Side-chain swaps in a minibinder against an AtuA-like protein

Our target is an AtuA-like ferredoxin-fold domain-containing protein, with this sequence: MKVQLQHLAHARSGDKGDIANIAVFAYEPEFYPLLKAQLTAERFKAFYQGAITGQVLRYEVDNLDALNFVCHGALGGGVSRSLCLDNYGKALSAAVLGFEVALPEAWFDKLRGRHLLTRQERP

Our minibinder starts out as: SKREMMAELEREALALARQFEAGKISKDEYVRKIAELIERFPKLSNVEILLALMGVTAEIKMEETGKLLYQAANEVFKARQ

The predicted pose of the binder on its target:
Amino acid sequence: MKVQLQHLAHARSGDKGDIANIAVFAYEPEFYPLLKAQLTAERFKAFYQGAITGQVLRYEVDNLDALNFVCHGALGGGVSRSLCLDNYGKALSAAVLGFEVALPEAWFDKLRGRHLLTRQERP
Amino acid sequence: SKREMMAELEREALALARQFEAGKISKDEYVRKIAELIERFPKLSNVEILLALMGVTAEIKMEETGKLLYQAANEVFKARQ
Repeated sequence: MKVQLQHLAHARSGDKGDIANIAVFAYEPEFYPLLKAQLTAERFKAFYQGAITGQVLRYEVDNLDALNFVCHGALGGGVSRSLCLDNYGKALSAAVLGFEVALPEAWFDKLRGRHLLTRQERP
Repeated sequence: SKREMMAELEREALALARQFEAGKISKDEYVRKIAELIERFPKLSNVEILLALMGVTAEIKMEETGKLLYQAANEVFKARQ
């Protein structure tokens, strides 16, 4: 099944200048290996469809089941104000919770907010 | 306040990261000093420490500097559990 990241993880930001820092924390230890395999720096950057113009570096914080993304050229992304959030790392950290993650259907009962799953996300 | 402690941690960790990048301290000394620094903030949670250190990774020049920073932090987080 495919679900949005928001059901597996929480995200926080800590931006400075034109660099966005986004930490993604798995809700459960067993979700973390799935995030490491699927939420790569390349897929993270691609998810934003050009809003991040520079390099994305991923750091692993295994003892917190967390990934930290350092995103260069993340602020001032060049799209109109009506089509994107003008807010810095907070907007990026909120948006990434829409990232689609593939997982076993047996995990459905472990997901947070599973009552909010769309028909396409339900097993 | 926790905001002031987090800012102090970030400032001191960035200074150590810059010393490492300038070649003034070794890789092993950098990791050890970061771990010792984090241990001086027992009132900060592991998440608050991570958030403070995110400010450091925004200002470093080398990917290795960030990897070593989080290596040191992970060792402290493991020891606190």

Every structure and every change in binding here comes from prediction, not from measurement.

We begin with N to D at position 74, in the binder's fourth helix. The asparagine touches target V61 and hydrogen bonds to the backbone of E60, D62 and N63. The predicted affinity goes up, and this becomes the running best. The aspartate bonds to the backbone of target D62 and N63 and to the N63 side chain, while binder K78 also meets N63. A charged carboxylate probably accepts stronger hydrogen bonds from this loop, enough to offset the like charge on D62.

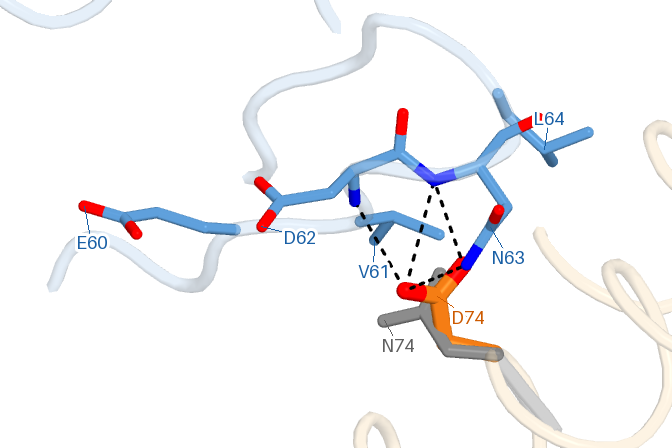
N to D at position 74, with the old side chain gray, the new one orange and target residues E60 through L64 blue. These views use one predicted model apiece and draw its polar contacts as dashes; the text follows the consensus of the predictions, so the two can differ.

Next come two swaps in the third helix, N to Y at position 46 and M to F at position 54. The asparagine rests against target L64, the methionine against N21, I22 and A23. This variant's predicted grip is far looser than before. The tyrosine still meets L64, but the phenylalanine shifts toward target G14, K16 and I19, and binder L51 loses target R12. Bulk may be the trouble, though we can't say which ring is responsible.

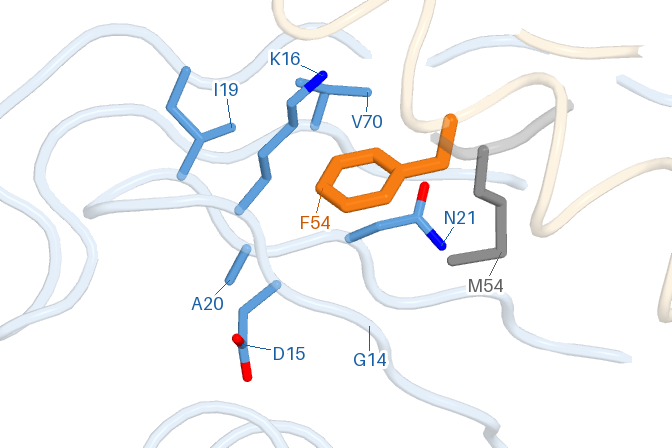
M to F at position 54, with target G14, K16, I19 and N21.

Now take L to E at position 51, where the leucine lies against target R12. With this swap, the binder's computed affinity climbs, and we carry it forward. The glutamate keeps that contact and adds a salt bridge to R12, although binder M54 loses target I22. The likely gain comes from giving a positive side chain a negative partner.

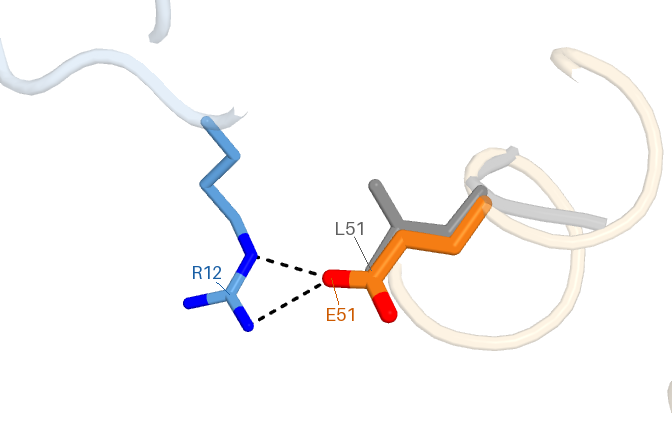
L to E at position 51, beside target R12.

The next step pairs Y to F at position 70 with D to N at position 74. The tyrosine touches target Y59 and V61 and hydrogen bonds to N68, while the aspartate holds the loop at D62 and N63. Incorporating both is predicted to reduce affinity. The phenylalanine keeps Y59 and V61 but, lacking a hydroxyl, loses N68. The asparagine still bonds to the loop, though binder K78 leaves it. Since this undoes our first gain, we can't tell what the hydroxyl alone is worth.

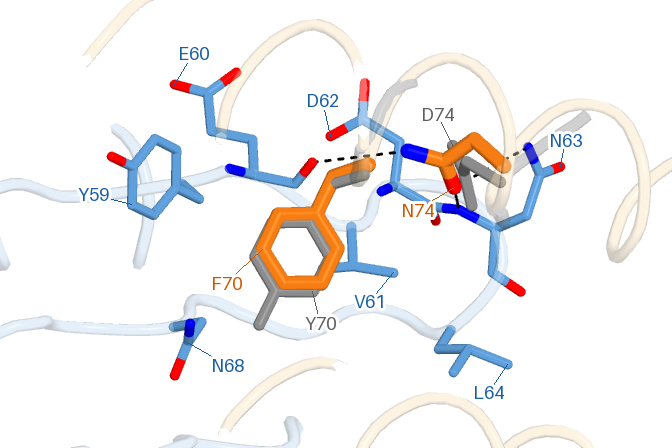
Y to F at position 70 and D to N at position 74, with target Y59 through L64 and N68.

Consider N to G at position 46, which removes the side chain lying against target L64. What this produces in the model is essentially unaltered binding, so the running best stands. The glycine only grazes L64, and binder L50 picks up target V61. The asparagine's contact seems to be worth little.

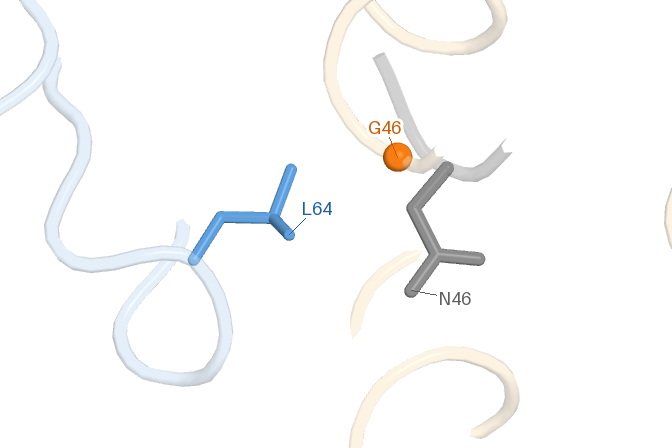
N to G at position 46, beside target L64.

At the same spot we have N to F at position 46, again replacing the asparagine next to target L64. After this swap, the binder shows a large predicted loss in affinity relative to the running best. The ring still touches L64, so the contacts don't explain it. Perhaps there is too little room for an aromatic group, which would also fit the tyrosine and glycine results.

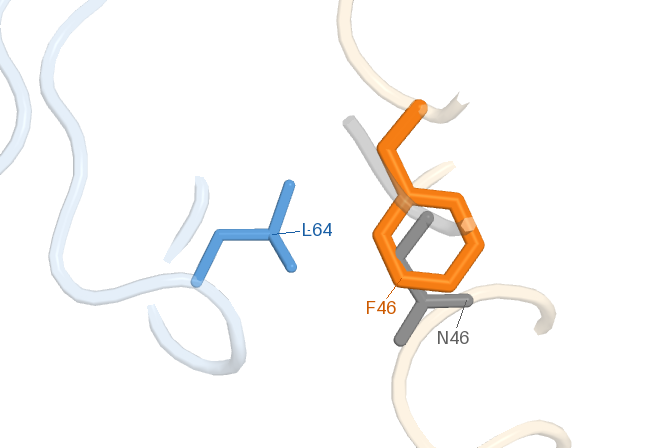
N to F at position 46, beside target L64.

We turn to M to N at position 54. The methionine touches target S13, N21 and A23, with a backbone hydrogen bond to N21. The predicted affinity reads about flat, and the methionine stays. The asparagine keeps touching N21 and bonds to target N68, while binder L50 and T57 gain contacts and E59 draws back from target K16. These gains and losses may roughly cancel.

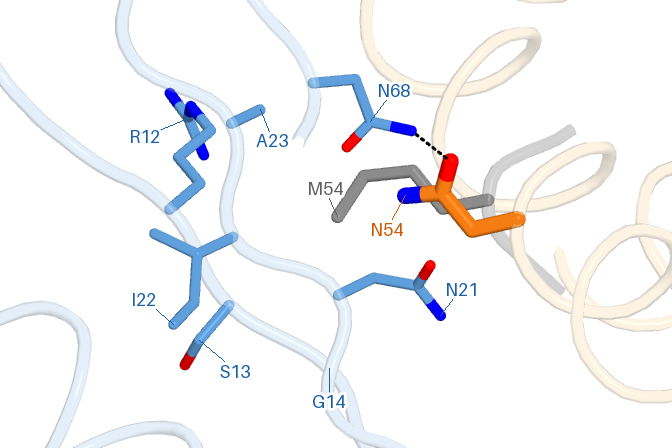
M to N at position 54, with target S13, N21, A23 and N68.

Now we combine E to D at position 10 and E to R at position 63. The first glutamate forms a salt bridge with target K16, and the second leans on target L57. The modelled grip is much looser than before. Both contacts survive, while binder K67 loses target Y59 and binder A58 gains target I19. Reversing the charge one turn from K67 might disturb that lysine, but neither swap is tested alone.

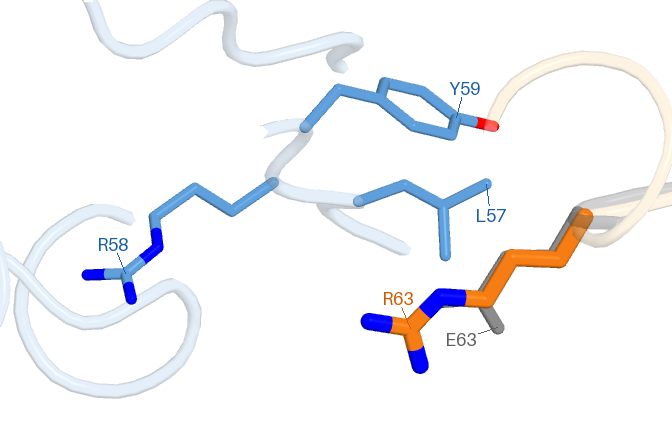
E to R at position 63, with target L57, R58 and Y59.

Next is D to L at position 74, replacing the aspartate that hydrogen bonds to target D62 and N63. Where this swap is made, predicted affinity falls sharply. The leucine touches target V61 and N63 but makes none of those bonds, and binder F77 loses V61. The loop's polar groups are probably left covered without a partner.

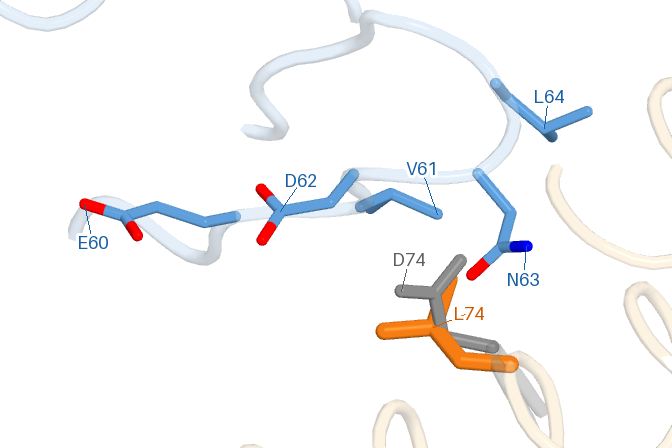
D to L at position 74, with target E60 through L64.

This step joins E to L at position 51 with M to G at position 54. The glutamate pairs with target R12, and the methionine covers S13, N21 and A23. Incorporating the two is expected to reduce affinity greatly. The leucine touches R12 without a salt bridge, the glycine hardly reaches N21, and binder L50 trades target L64 for V61. Losing a charge pair and leaving a gap could both contribute, as could glycine's tendency to loosen a helix.

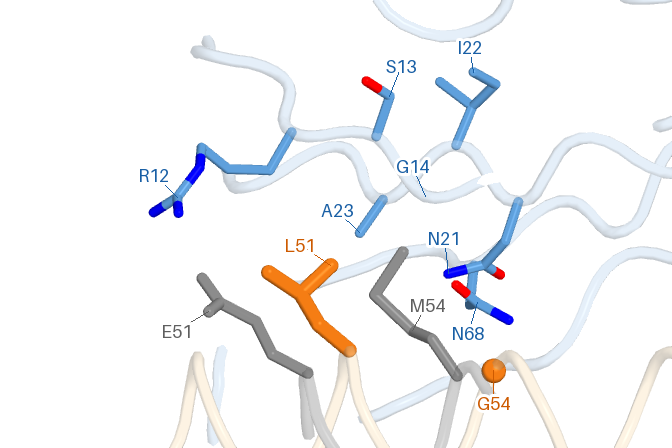
E to L at position 51 and M to G at position 54, with target R12, S13, N21 and A23.

Then we have A to W at position 58 and M to W at position 62. The alanine touches target K16, while the methionine, in a binder loop, has no lasting contact with the target. What the pair produces is weaker predicted binding. W58 spreads over target G14, D15, K16, I19 and N21, and W62 finds no steady partner. Binder E10 loses its salt bridge to K16, and E59 no longer lies against that lysine. The large ring may crowd this area, though we can't exclude an effect of the loop swap.

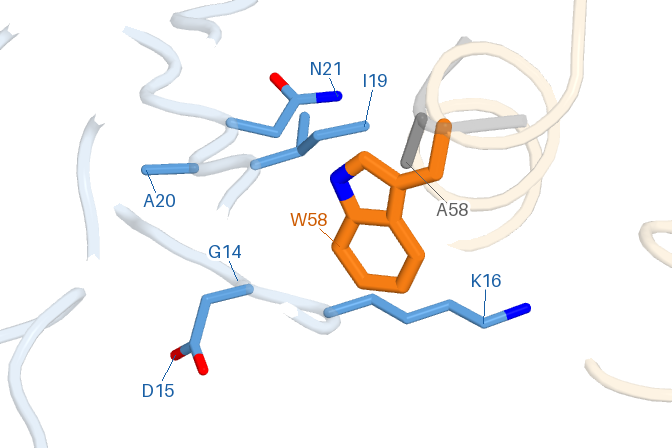
A to W at position 58, with target G14, D15, K16, I19 and N21.

Take V to R at position 47, where the valine sits against target F25. After this swap, the binder shows near parity in computed affinity with the running best, and we keep the valine. The arginine still touches F25, presumably through its hydrocarbon stem, and adds a hydrogen bond to target H10. That bond may only repay the cost of ordering a long side chain.

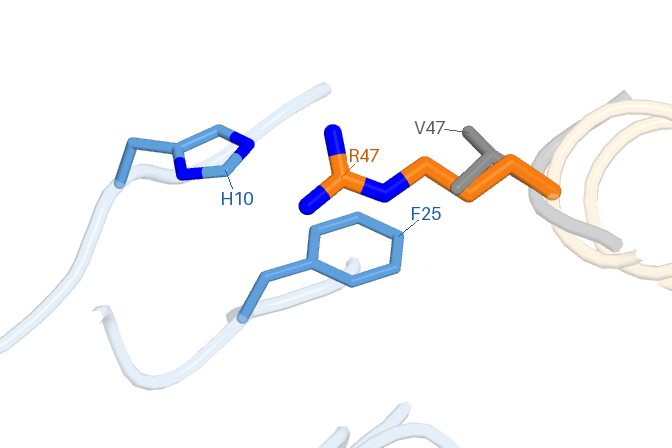
V to R at position 47, with target H10 and F25.

We return to the aspartate bonded to target D62 and N63, with D to S at position 74. The affinity prediction points down. The serine touches N63, but the hydrogen bonds and the contact with target V61 are gone. Being polar is apparently not enough, and serine is probably too short to engage the loop.

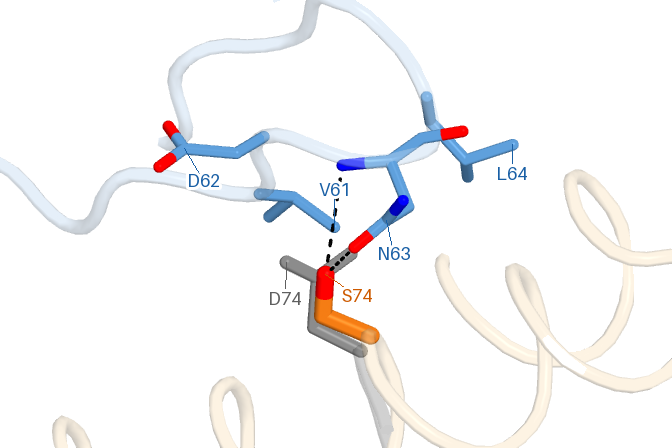
D to S at position 74, with target V61 through L64.

One turn along the helix comes K to Y at position 78, where the lysine rests on target N63. The predicted grip is hardly tighter or looser than before, so the lysine remains. The tyrosine also rests on N63, and binder D74 gains a backbone hydrogen bond to that residue. This contact seems fairly indifferent to which of the two side chains supplies it.

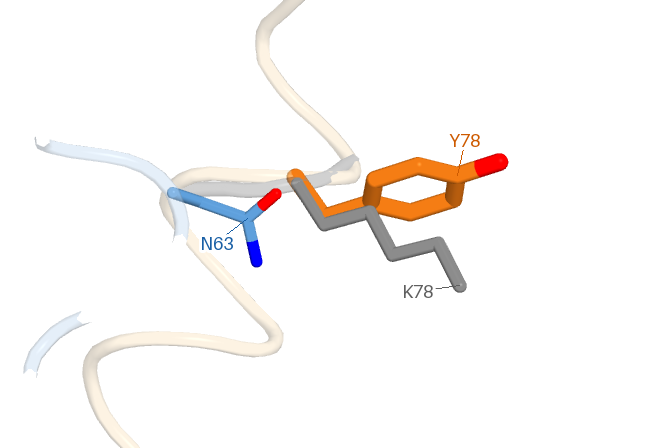
K to Y at position 78, beside target N63.

Now E to W at position 51 comes with A to L at position 58. The glutamate has its salt bridge to target R12, and the alanine meets target K16. With these swaps, modelled affinity drops steeply. The tryptophan touches target R12 and S13 with no charge to offer, the leucine reaches D15, K16 and I19, and binder E10 loses its bridge to K16. Trading the R12 charge pair for a bulky ring is a plausible cause, but the swaps aren't separated.

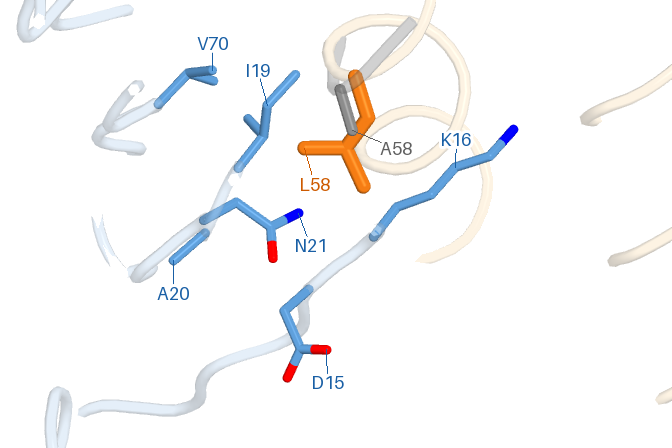
A to L at position 58, with target D15, K16 and I19.

Next we pair G to M at position 55 with A to I at position 58. The glycine just brushes target K16, and the alanine lies against it. Incorporating both is predicted to boost affinity, and this becomes the running best. The isoleucine fits against target D15, K16, I19 and N21, while the methionine only skims G14, D15 and N21. Binder E10 loses its salt bridge here too, so that bridge appears dispensable. The isoleucine may fill the surface better, and replacing glycine may steady the helix, but the credit belongs to the pair.

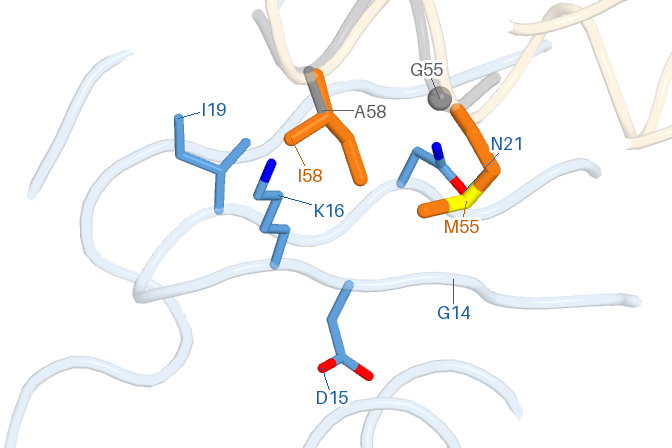
G to M at position 55 and A to I at position 58, with target G14, D15, K16, I19 and N21.

On this new background we make E to L at position 51 by itself, replacing the partner of target R12. What it produces is weaker computed binding. The leucine touches target R12 and F25, but the salt bridge is gone. This mirrors the earlier swap in the other direction, and suggests that charge matters more here than hydrophobic contact.

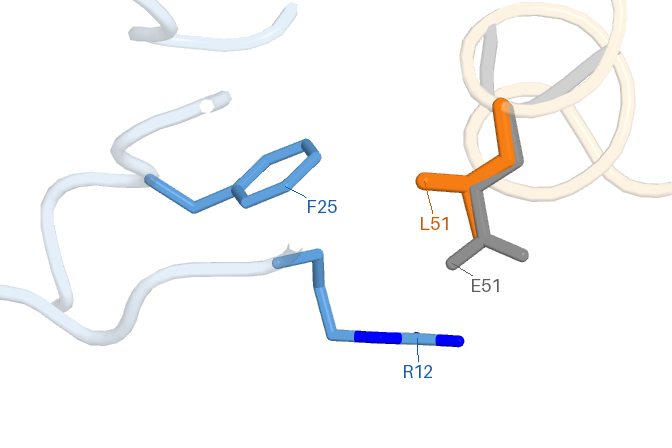
E to L at position 51, with target R12 and F25.

Consider E to L at position 63, where the glutamate leans on target L57. After this swap, the binder shows a predicted loss in affinity relative to the running best. The leucine touches both L57 and target Y59, so contacts alone don't account for it. The glutamate may help by stabilizing nearby binder K67, which would also fit the earlier arginine variant.

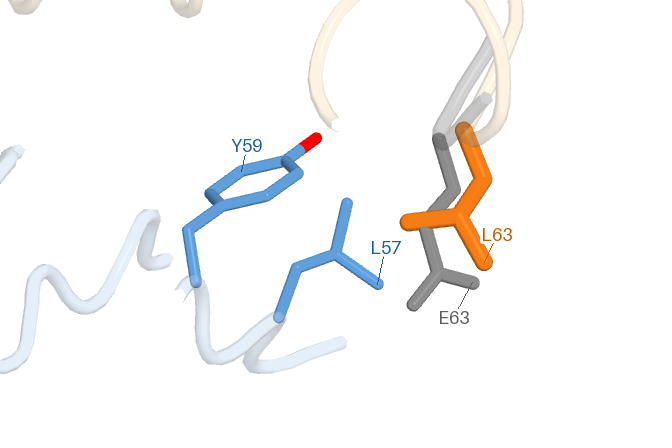
E to L at position 63, with target L57 and Y59.

Now take Q to D at position 81, where the glutamine hydrogen bonds to the backbone of target N63. The predicted affinity comes out about level, and the glutamine stays. The aspartate makes no lasting contact with the target. A bond from the tip of the chain, which is likely mobile, seems to add little.

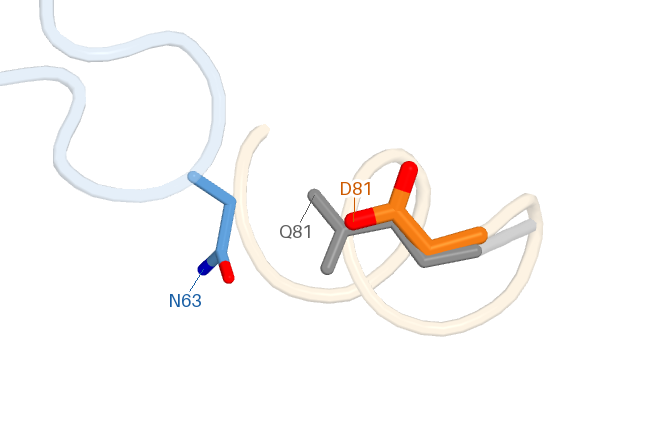
Q to D at position 81, with target N63.

The best design overall carries L to E at position 51, G to M at position 55, A to I at position 58 and N to D at position 74. It is predicted to bind far better than the starting design, and its interface is modelled with confidence.

Here is its sequence: SKREMMAELEREALALARQFEAGKISKDEYVRKIAELIERFPKLSNVEILEALMMVTIEIKMEETGKLLYQAADEVFKARQ

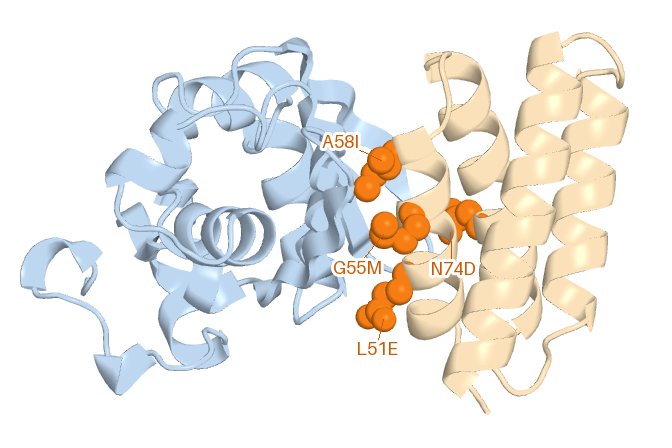
The final complex, with the target pale blue, the binder pale orange and the side chains changed from the start as orange spheres.

So what does this target want from a binder? The predictions most clearly favor two acidic side chains, a glutamate at position 51 to pair with target R12 and an aspartate at position 74 to hydrogen bond with the target loop at D62 and N63. They also favor isoleucine at 58, against target D15, K16, I19 and N21, together with methionine at 55, and they prefer glutamate to leucine at 63.

Around these, binder V47, L50 and F77 cover the hydrophobic target residues F25, V61 and L64. Binder Y70 lies against target Y59 and V61 and bonds to N68, and binder E59 pairs with target K16. Position 54, facing target N21, does about equally well with methionine or asparagine, and positions 47, 78 and 81 tolerate the swaps we saw.

The predictions argue against an aromatic ring at 46, against leucine or serine at 74, and against giving up the charge at 51. Phenylalanine or glycine at 54, tryptophan at 58, arginine at 63 and phenylalanine at 70 also deserve caution, although each appears only alongside another swap.